Our target was a carboxymuconolactone decarboxylase family protein.

Its sequence: MYQSEFCDVSYNEELNIAFVKWKQFCRGDAYRNPLRYALEIMAHSAGCNYCADTRQGFENEDADTEWVFNTFLPQAAKTTCRKIFFIIDADNALKDELEGQAAEMGKLFEVHYCFGLEEVKQILGH

The starting minibinder: GREEVKELARRLIEFVEELLRRDSPDEEEDERIKAFADEVKGYAYEYPKDPEIVRLLRAAMSLIMLFRRAGLSDRERLDQRIARLREVIAQ

Modelled complex:
Amino acid sequence: MYQSEFCDVSYNEELNIAFVKWKQFCRGDAYRNPLRYALEIMAHSAGCNYCADTRQGFENEDADTEWVFNTFLPQAAKTTCRKIFFIIDADNALKDELEGQAAEMGKLFEVHYCFGLEEVKQILGH
Amino acid sequence: GREEVKELARRLIEFVEELLRRDSPDEEEDERIKAFADEVKGYAYEYPKDPEIVRLLRAAMSLIMLFRRAGLSDRERLDQRIARLREVIAQ
């Protein structure tokens, strides 16, 4: 379990996911360290996928977005992670903004946009 | 505080509405919208736990993100997000 005022990261054993829950805006190591912890979960749990709950999140600093695409995603692709889930707000147009990024992530992962953990469970067959 | 964030939100609305009235791009619009995004993120860092400020900043960022992705091409959704931001300012 990783916990800070910005983010919680846990292993959900039932769903076999690294679960990242954003709680407020952050940047730099406060942003990157939770994701490094999620990478460790994915590296040590065979078949583990990734889920980010972004409903309390914010748009990243450009440098952090660049780090995600240049470091985090390639490292996640070296694990057994195959699916990436984003939990988004049902009333929110963030889905539209995320679709612009989905093409690059879709080269490496099966990407899903969900409105809650129940939809994640359904897609994973639980 | 809250009034400073409301003023930022009002300036953002004025910026987008002026561009909608001209119905043409401004060569500086990318730079200006980035400056608004930077201001929003600055306030988000400063006031992470004030629920009224967080609501304002989320509504402002939602408008900014639509503008950055679609420019002026989605007028209906821009109008909807402007209206939402005005509503949040009034709270």

Every structure and every change in binding here was computed by a prediction model, and none was measured.

The first candidate carried L66R, in the binder's third helix, and after this substitution its predicted affinity was about level with the start. The model could not place the binder reliably with either the hydrophobic leucine or the charged arginine, leaving no contacts to interpret. The start remained the reference, our best design so far.

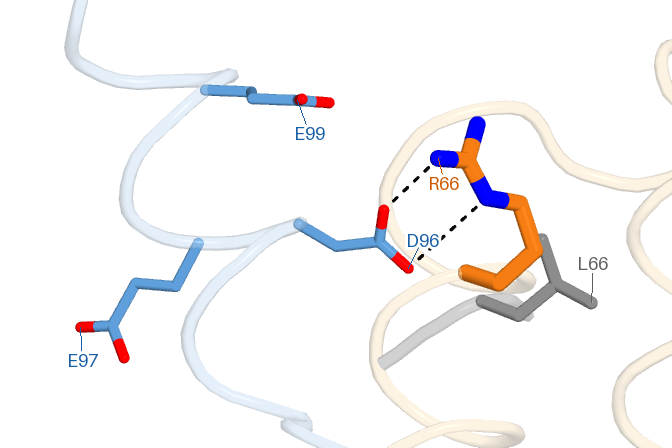
Binder substitution L66R, with the old side chain in gray, the new one in orange, and target D96, E97 and E99 in blue. In every panel, a dashed line is a polar contact in that particular model; the text goes by what most predictions agree on, which may be fewer bonds.

Under R58K, in the same helix, predicted affinity went up. We now had a credible pose, with the lysine hydrogen-bonded to the backbone of target G57 and resting against target F58. Both side chains are positive, so perhaps lysine's small amino tip fitted this target loop better than arginine's broad, flat one. This candidate became the reference.

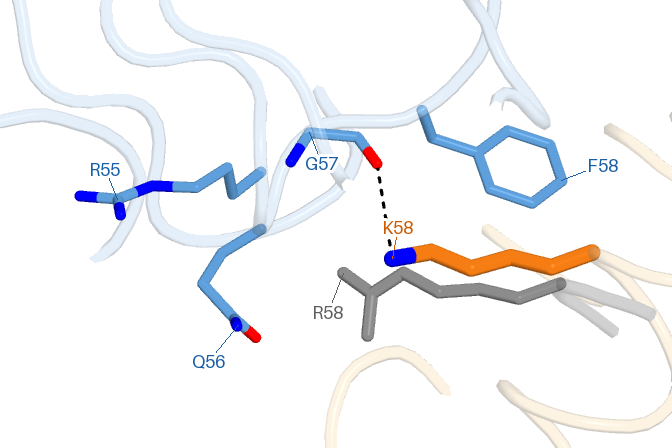
Binder R58K beside target R55, Q56, G57 and F58.

The binder with A44S/Y45E, both in the second helix, was predicted to underperform the reference badly. Binder A44 had nestled against target F25 and F58, and binder Y45 against target F25 and R27, but this candidate had no dependable pose. A hydroxyl and a carboxylate were probably poor partners for that aromatic patch, though we could not separate their effects.

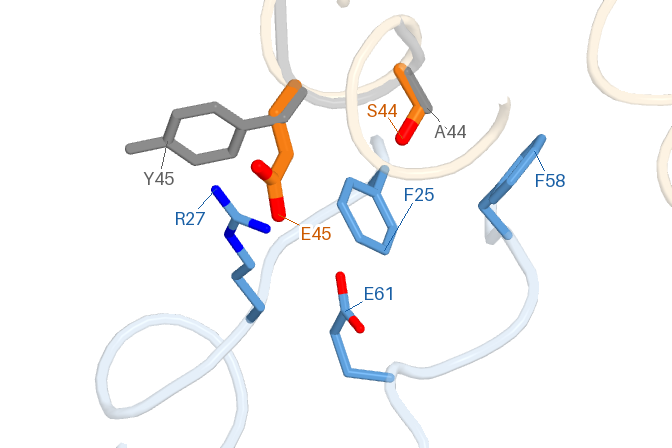
Binder A44S/Y45E laid onto the earlier pose, with target F25, R27, F58 and E61.

Introducing K34R/A44Y into the second helix sharply decreased predicted affinity, and the binder's placement became uncertain. Binder K34 had only grazed target D62, and arginine preserved its charge. The likelier culprit was the tyrosine, a large ring where a methyl group had met target F25 and F58, although neither substitution was tried alone.

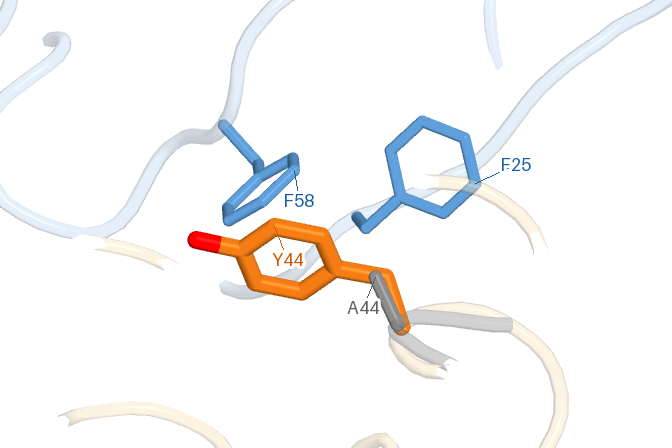
Binder A44Y superimposed on the earlier pose, near target F25 and F58.

Incorporating L57Y, in the third helix, greatly reduced modelled affinity. The leucine had leaned on target F58, and with tyrosine the model found no convincing arrangement. You might expect one aromatic ring to welcome another, but tyrosine is longer, stiffer and polar at its tip, and it may simply not have fitted.

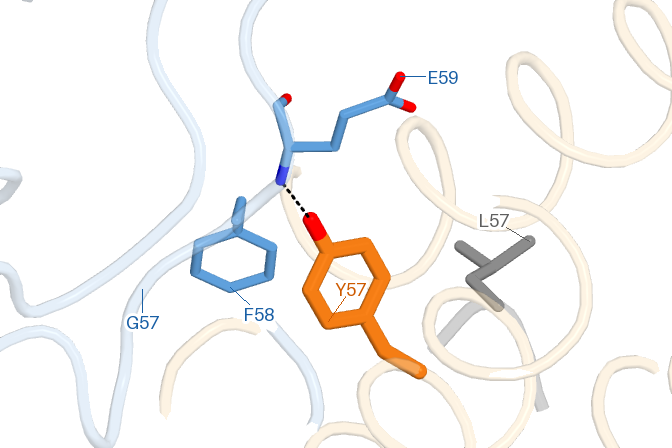
Binder L57Y with target G57, F58 and E59.

With M61R included, one turn further along, the binder was expected to fall far short of the reference. The methionine had lain against target F58 and E59. Arginine could in principle have paired with that glutamate, yet no reliable complex emerged, suggesting that methionine's fit mattered more than a possible charge pair.

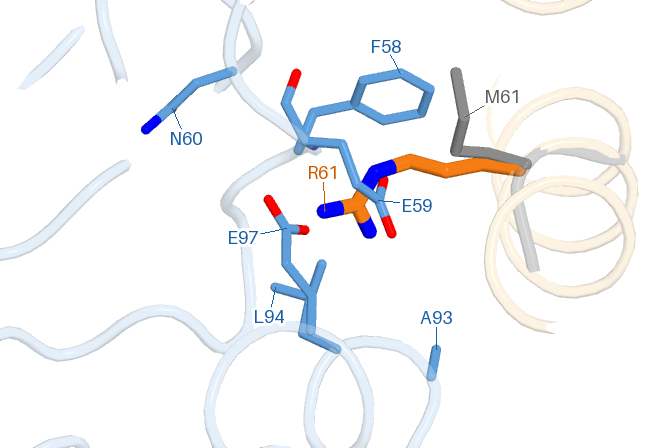
Binder M61R laid onto the earlier pose, among target F58, E59, N60, L94 and E97.

After Y45A, in the second helix, the binder showed a loss in predicted affinity. Alanine removed the ring that had touched target F25 and R27, and the pose was no longer well defined. This reference seemed to depend on the surface that the tyrosine covered.

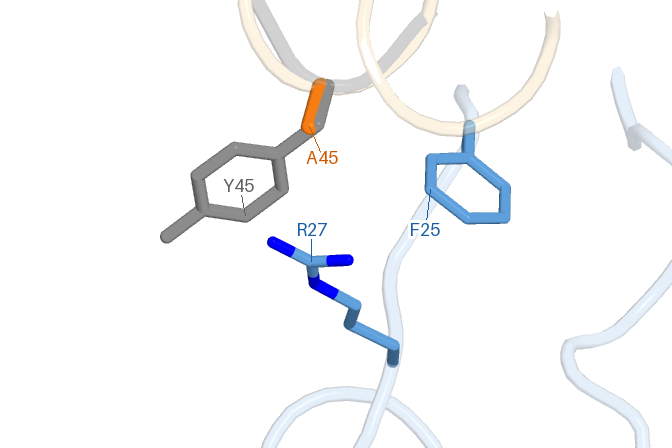
Binder Y45A overlaid on the earlier pose, beside target F25 and R27.

Under M61L, back in the third helix, computed affinity went down steeply, and the model could not settle on a pose. Leucine is hydrophobic too, so greasiness alone was not enough. Taken with the arginine result, this suggested that the spot beside target F58 and E59 suited a chain both uncharged and unbranched.

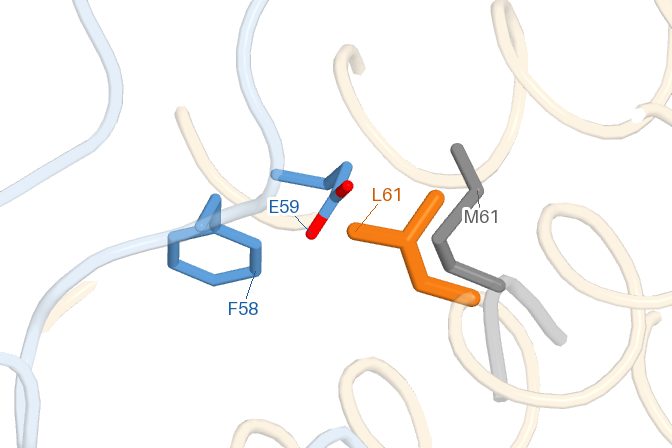
Binder M61L next to target F58 and E59.

The binder with R69F, late in the third helix, underperformed the reference in the prediction. The arginine had rested against target D96, whereas the phenylalanine candidate lacked a trustworthy pose. Target D96 and E97 made this an acidic stretch of helix, which plausibly preferred a positive side chain to a neutral ring.

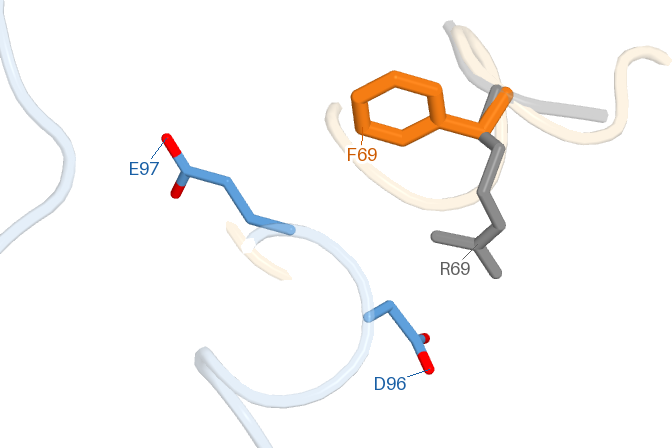
Binder R69F placed on the earlier pose, with target D96 and E97.

Introducing P48G, in the loop between the binder's second and third helices, increased predicted affinity. Proline had packed against target Q24, while glycine only brushed it, so the contacts did not explain the gain. Possibly a more flexible loop let the flanking helices seat better. P48G joined R58K in the reference.

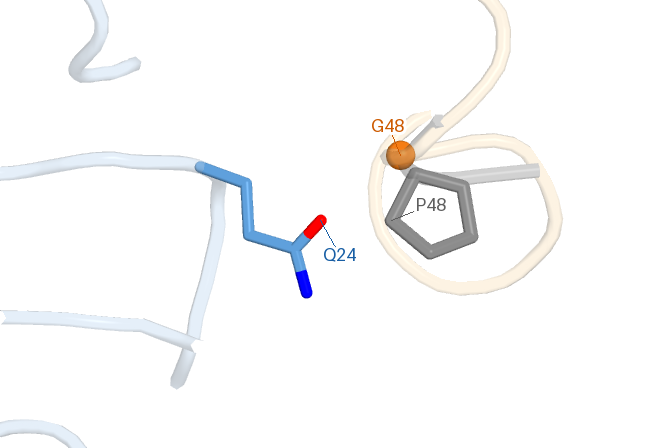
Binder P48G near target Q24.

Incorporating S62G, in the third helix, did not appreciably alter modelled affinity. The serine had skimmed target L94 and E97, and glycine made similarly faint contact with target A93 and L94. Elsewhere, binder R81 lost its hydrogen bond to the backbone of target A93. Apparently little depended on these interactions, and the reference kept its serine.

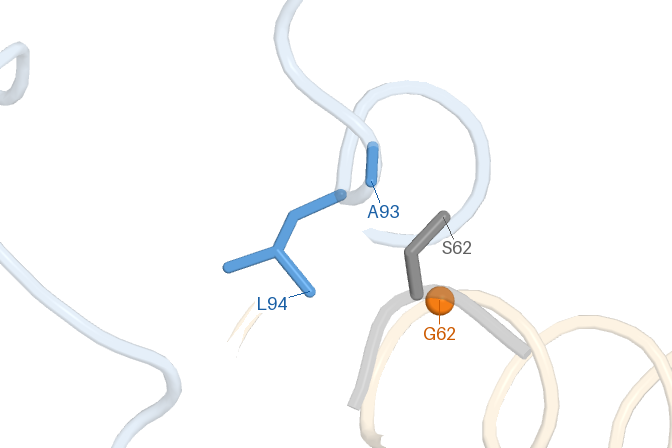
Binder S62G alongside target A93 and L94.

With L8F/R69F included, in the first and third helices, the binder was predicted to trail the reference. Binder position 8 had no consistent target contact either way. Binder R69 had touched target D96 and formed a salt bridge with E97, and phenylalanine instead lay against target L94 and E97.

Other contacts shifted too. Binder K41 and R68 gained salt bridges to target E59, and binder K58 reached target Q56. Meanwhile, binder K49 left target Q24, binder M61 left target F58, and binder L66 lost a backbone hydrogen bond to target E97. Since R69F alone had already hurt an earlier reference, losing the arginine was the likelier cause.

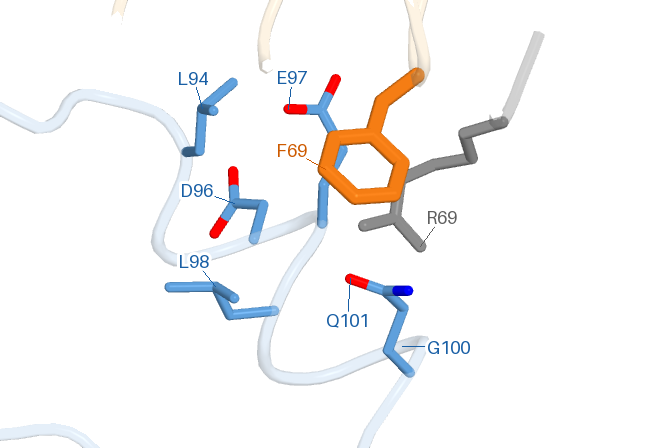
Binder R69F amid target L94, D96, E97, L98 and Q101.

After K41Q, in the second helix, the binder showed a large gain in predicted affinity. The lysine had touched target E59, hydrogen-bonded to the backbone of N60 and formed a salt bridge with D62. Glutamine gave up that bridge, but bonded to the backbones of target E59 and N60 and packed against target F25 and E61.

Why would that help? An amide can both donate and accept hydrogen bonds, and a close fit to the loop's backbone may have been worth more than the charge pair. Binder R81 again lost its bond to target A93, and K41Q was carried into the reference.

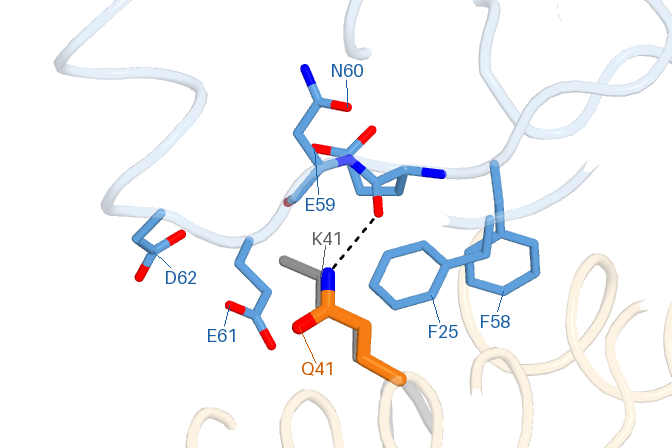
Binder K41Q with target F25 and the stretch from F58 to D62.

Under K49Y/R68F, in the binder's middle loop and third helix, predicted affinity went far down. Binder K49 had formed a salt bridge with target E5 and touched Q24, while binder R68 had paired with target D62. Neutral rings could make neither bridge, and no dependable pose survived. The lost charges probably mattered, but we could not say which mattered more.

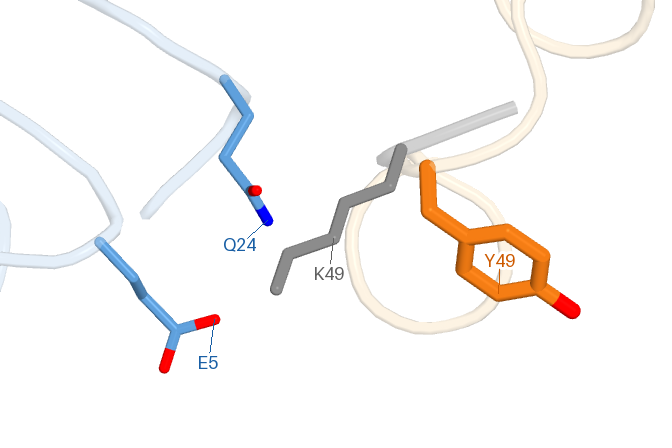
Binder K49Y laid onto the earlier pose, near target E5 and Q24.

The binder with A37K/D38P, both in the second helix, was predicted to outbind the reference. Neither original residue had made lasting contact with the target. The new lysine formed salt bridges with target E59 and D62 and hydrogen-bonded to the backbone of N60. The proline stayed out of the interface, and binder S62 lost its contact with target A93.

It was tempting to credit the lysine, but the proline removed a negative charge near an acidic loop and may have bent the helix. Their contributions were never separated, and both entered the reference.

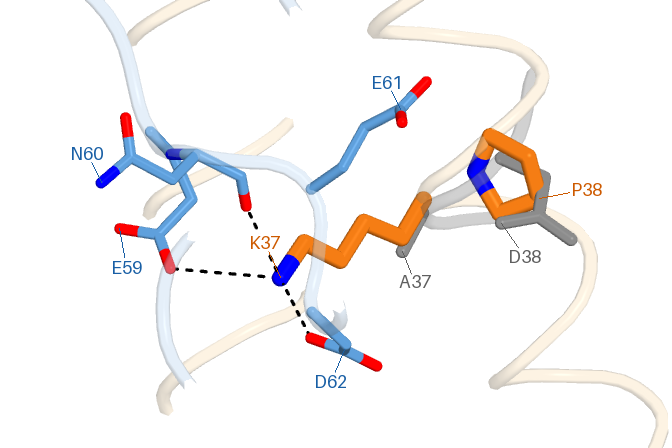
Binder A37K/D38P with target E59, N60, E61 and D62.

Introducing Y45A into the second helix of this newer reference left predicted affinity essentially unchanged. By now the tyrosine touched target F25 but no longer R27. Alanine kept the F25 contact, and binder M65 gained one with target E97. Remember that this substitution had hurt earlier; perhaps the strengthened interface now relied less on the ring. The reference stayed as it was.

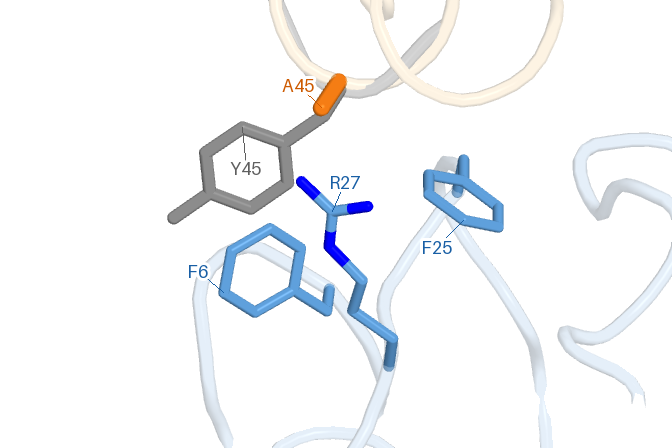
Binder Y45A beside target F6, F25 and R27.

The best design overall therefore carried A37K/D38P/K41Q/P48G/R58K. It had a confidently modelled interface and was predicted to bind far better than the start.

Its sequence: GREEVKELARRLIEFVEELLRRDSPDEEEDERIKAFKPEVQGYAYEYGKDPEIVRLLKAAMSLIMLFRRAGLSDRERLDQRIARLREVIAQ

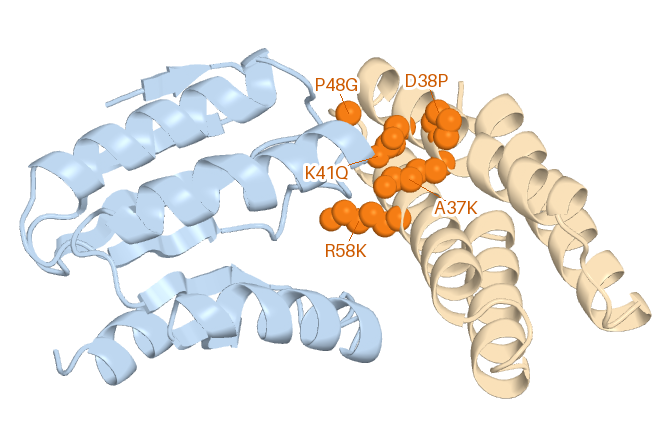
The whole final complex, with the target in pale blue, the binder in pale orange, and side chains that differ from the start as orange spheres.

So what did this target want from a binder? At target F25 and F58, the predictions favored closely fitted nonpolar side chains from the binder's second and third helices: a small A44, an aliphatic L57 and a flexible M61, with V40 alongside. Binder Y45 contributed there too, though its ring eventually became dispensable.

Along the target loop from R55 to D62, they favored side chains that hydrogen-bonded to the backbone, namely binder K58 and Q41. Around that core, the preferred design met acids with positive charges: binder K37 at target E59 and D62, binder R68 at target D62, binder K49 at target E5, and binder R69 and R77 at target D96. In the binder's own loop, glycine was preferred to proline at position 48.

The predictions argued against enlarging binder L57, replacing M61 with leucine or arginine, and trading R69 for phenylalanine. On the weaker evidence of paired substitutions, they also discouraged bulk at binder position 44, added polarity at 44 and 45, and aromatic rings in place of the charges at 49 and 68.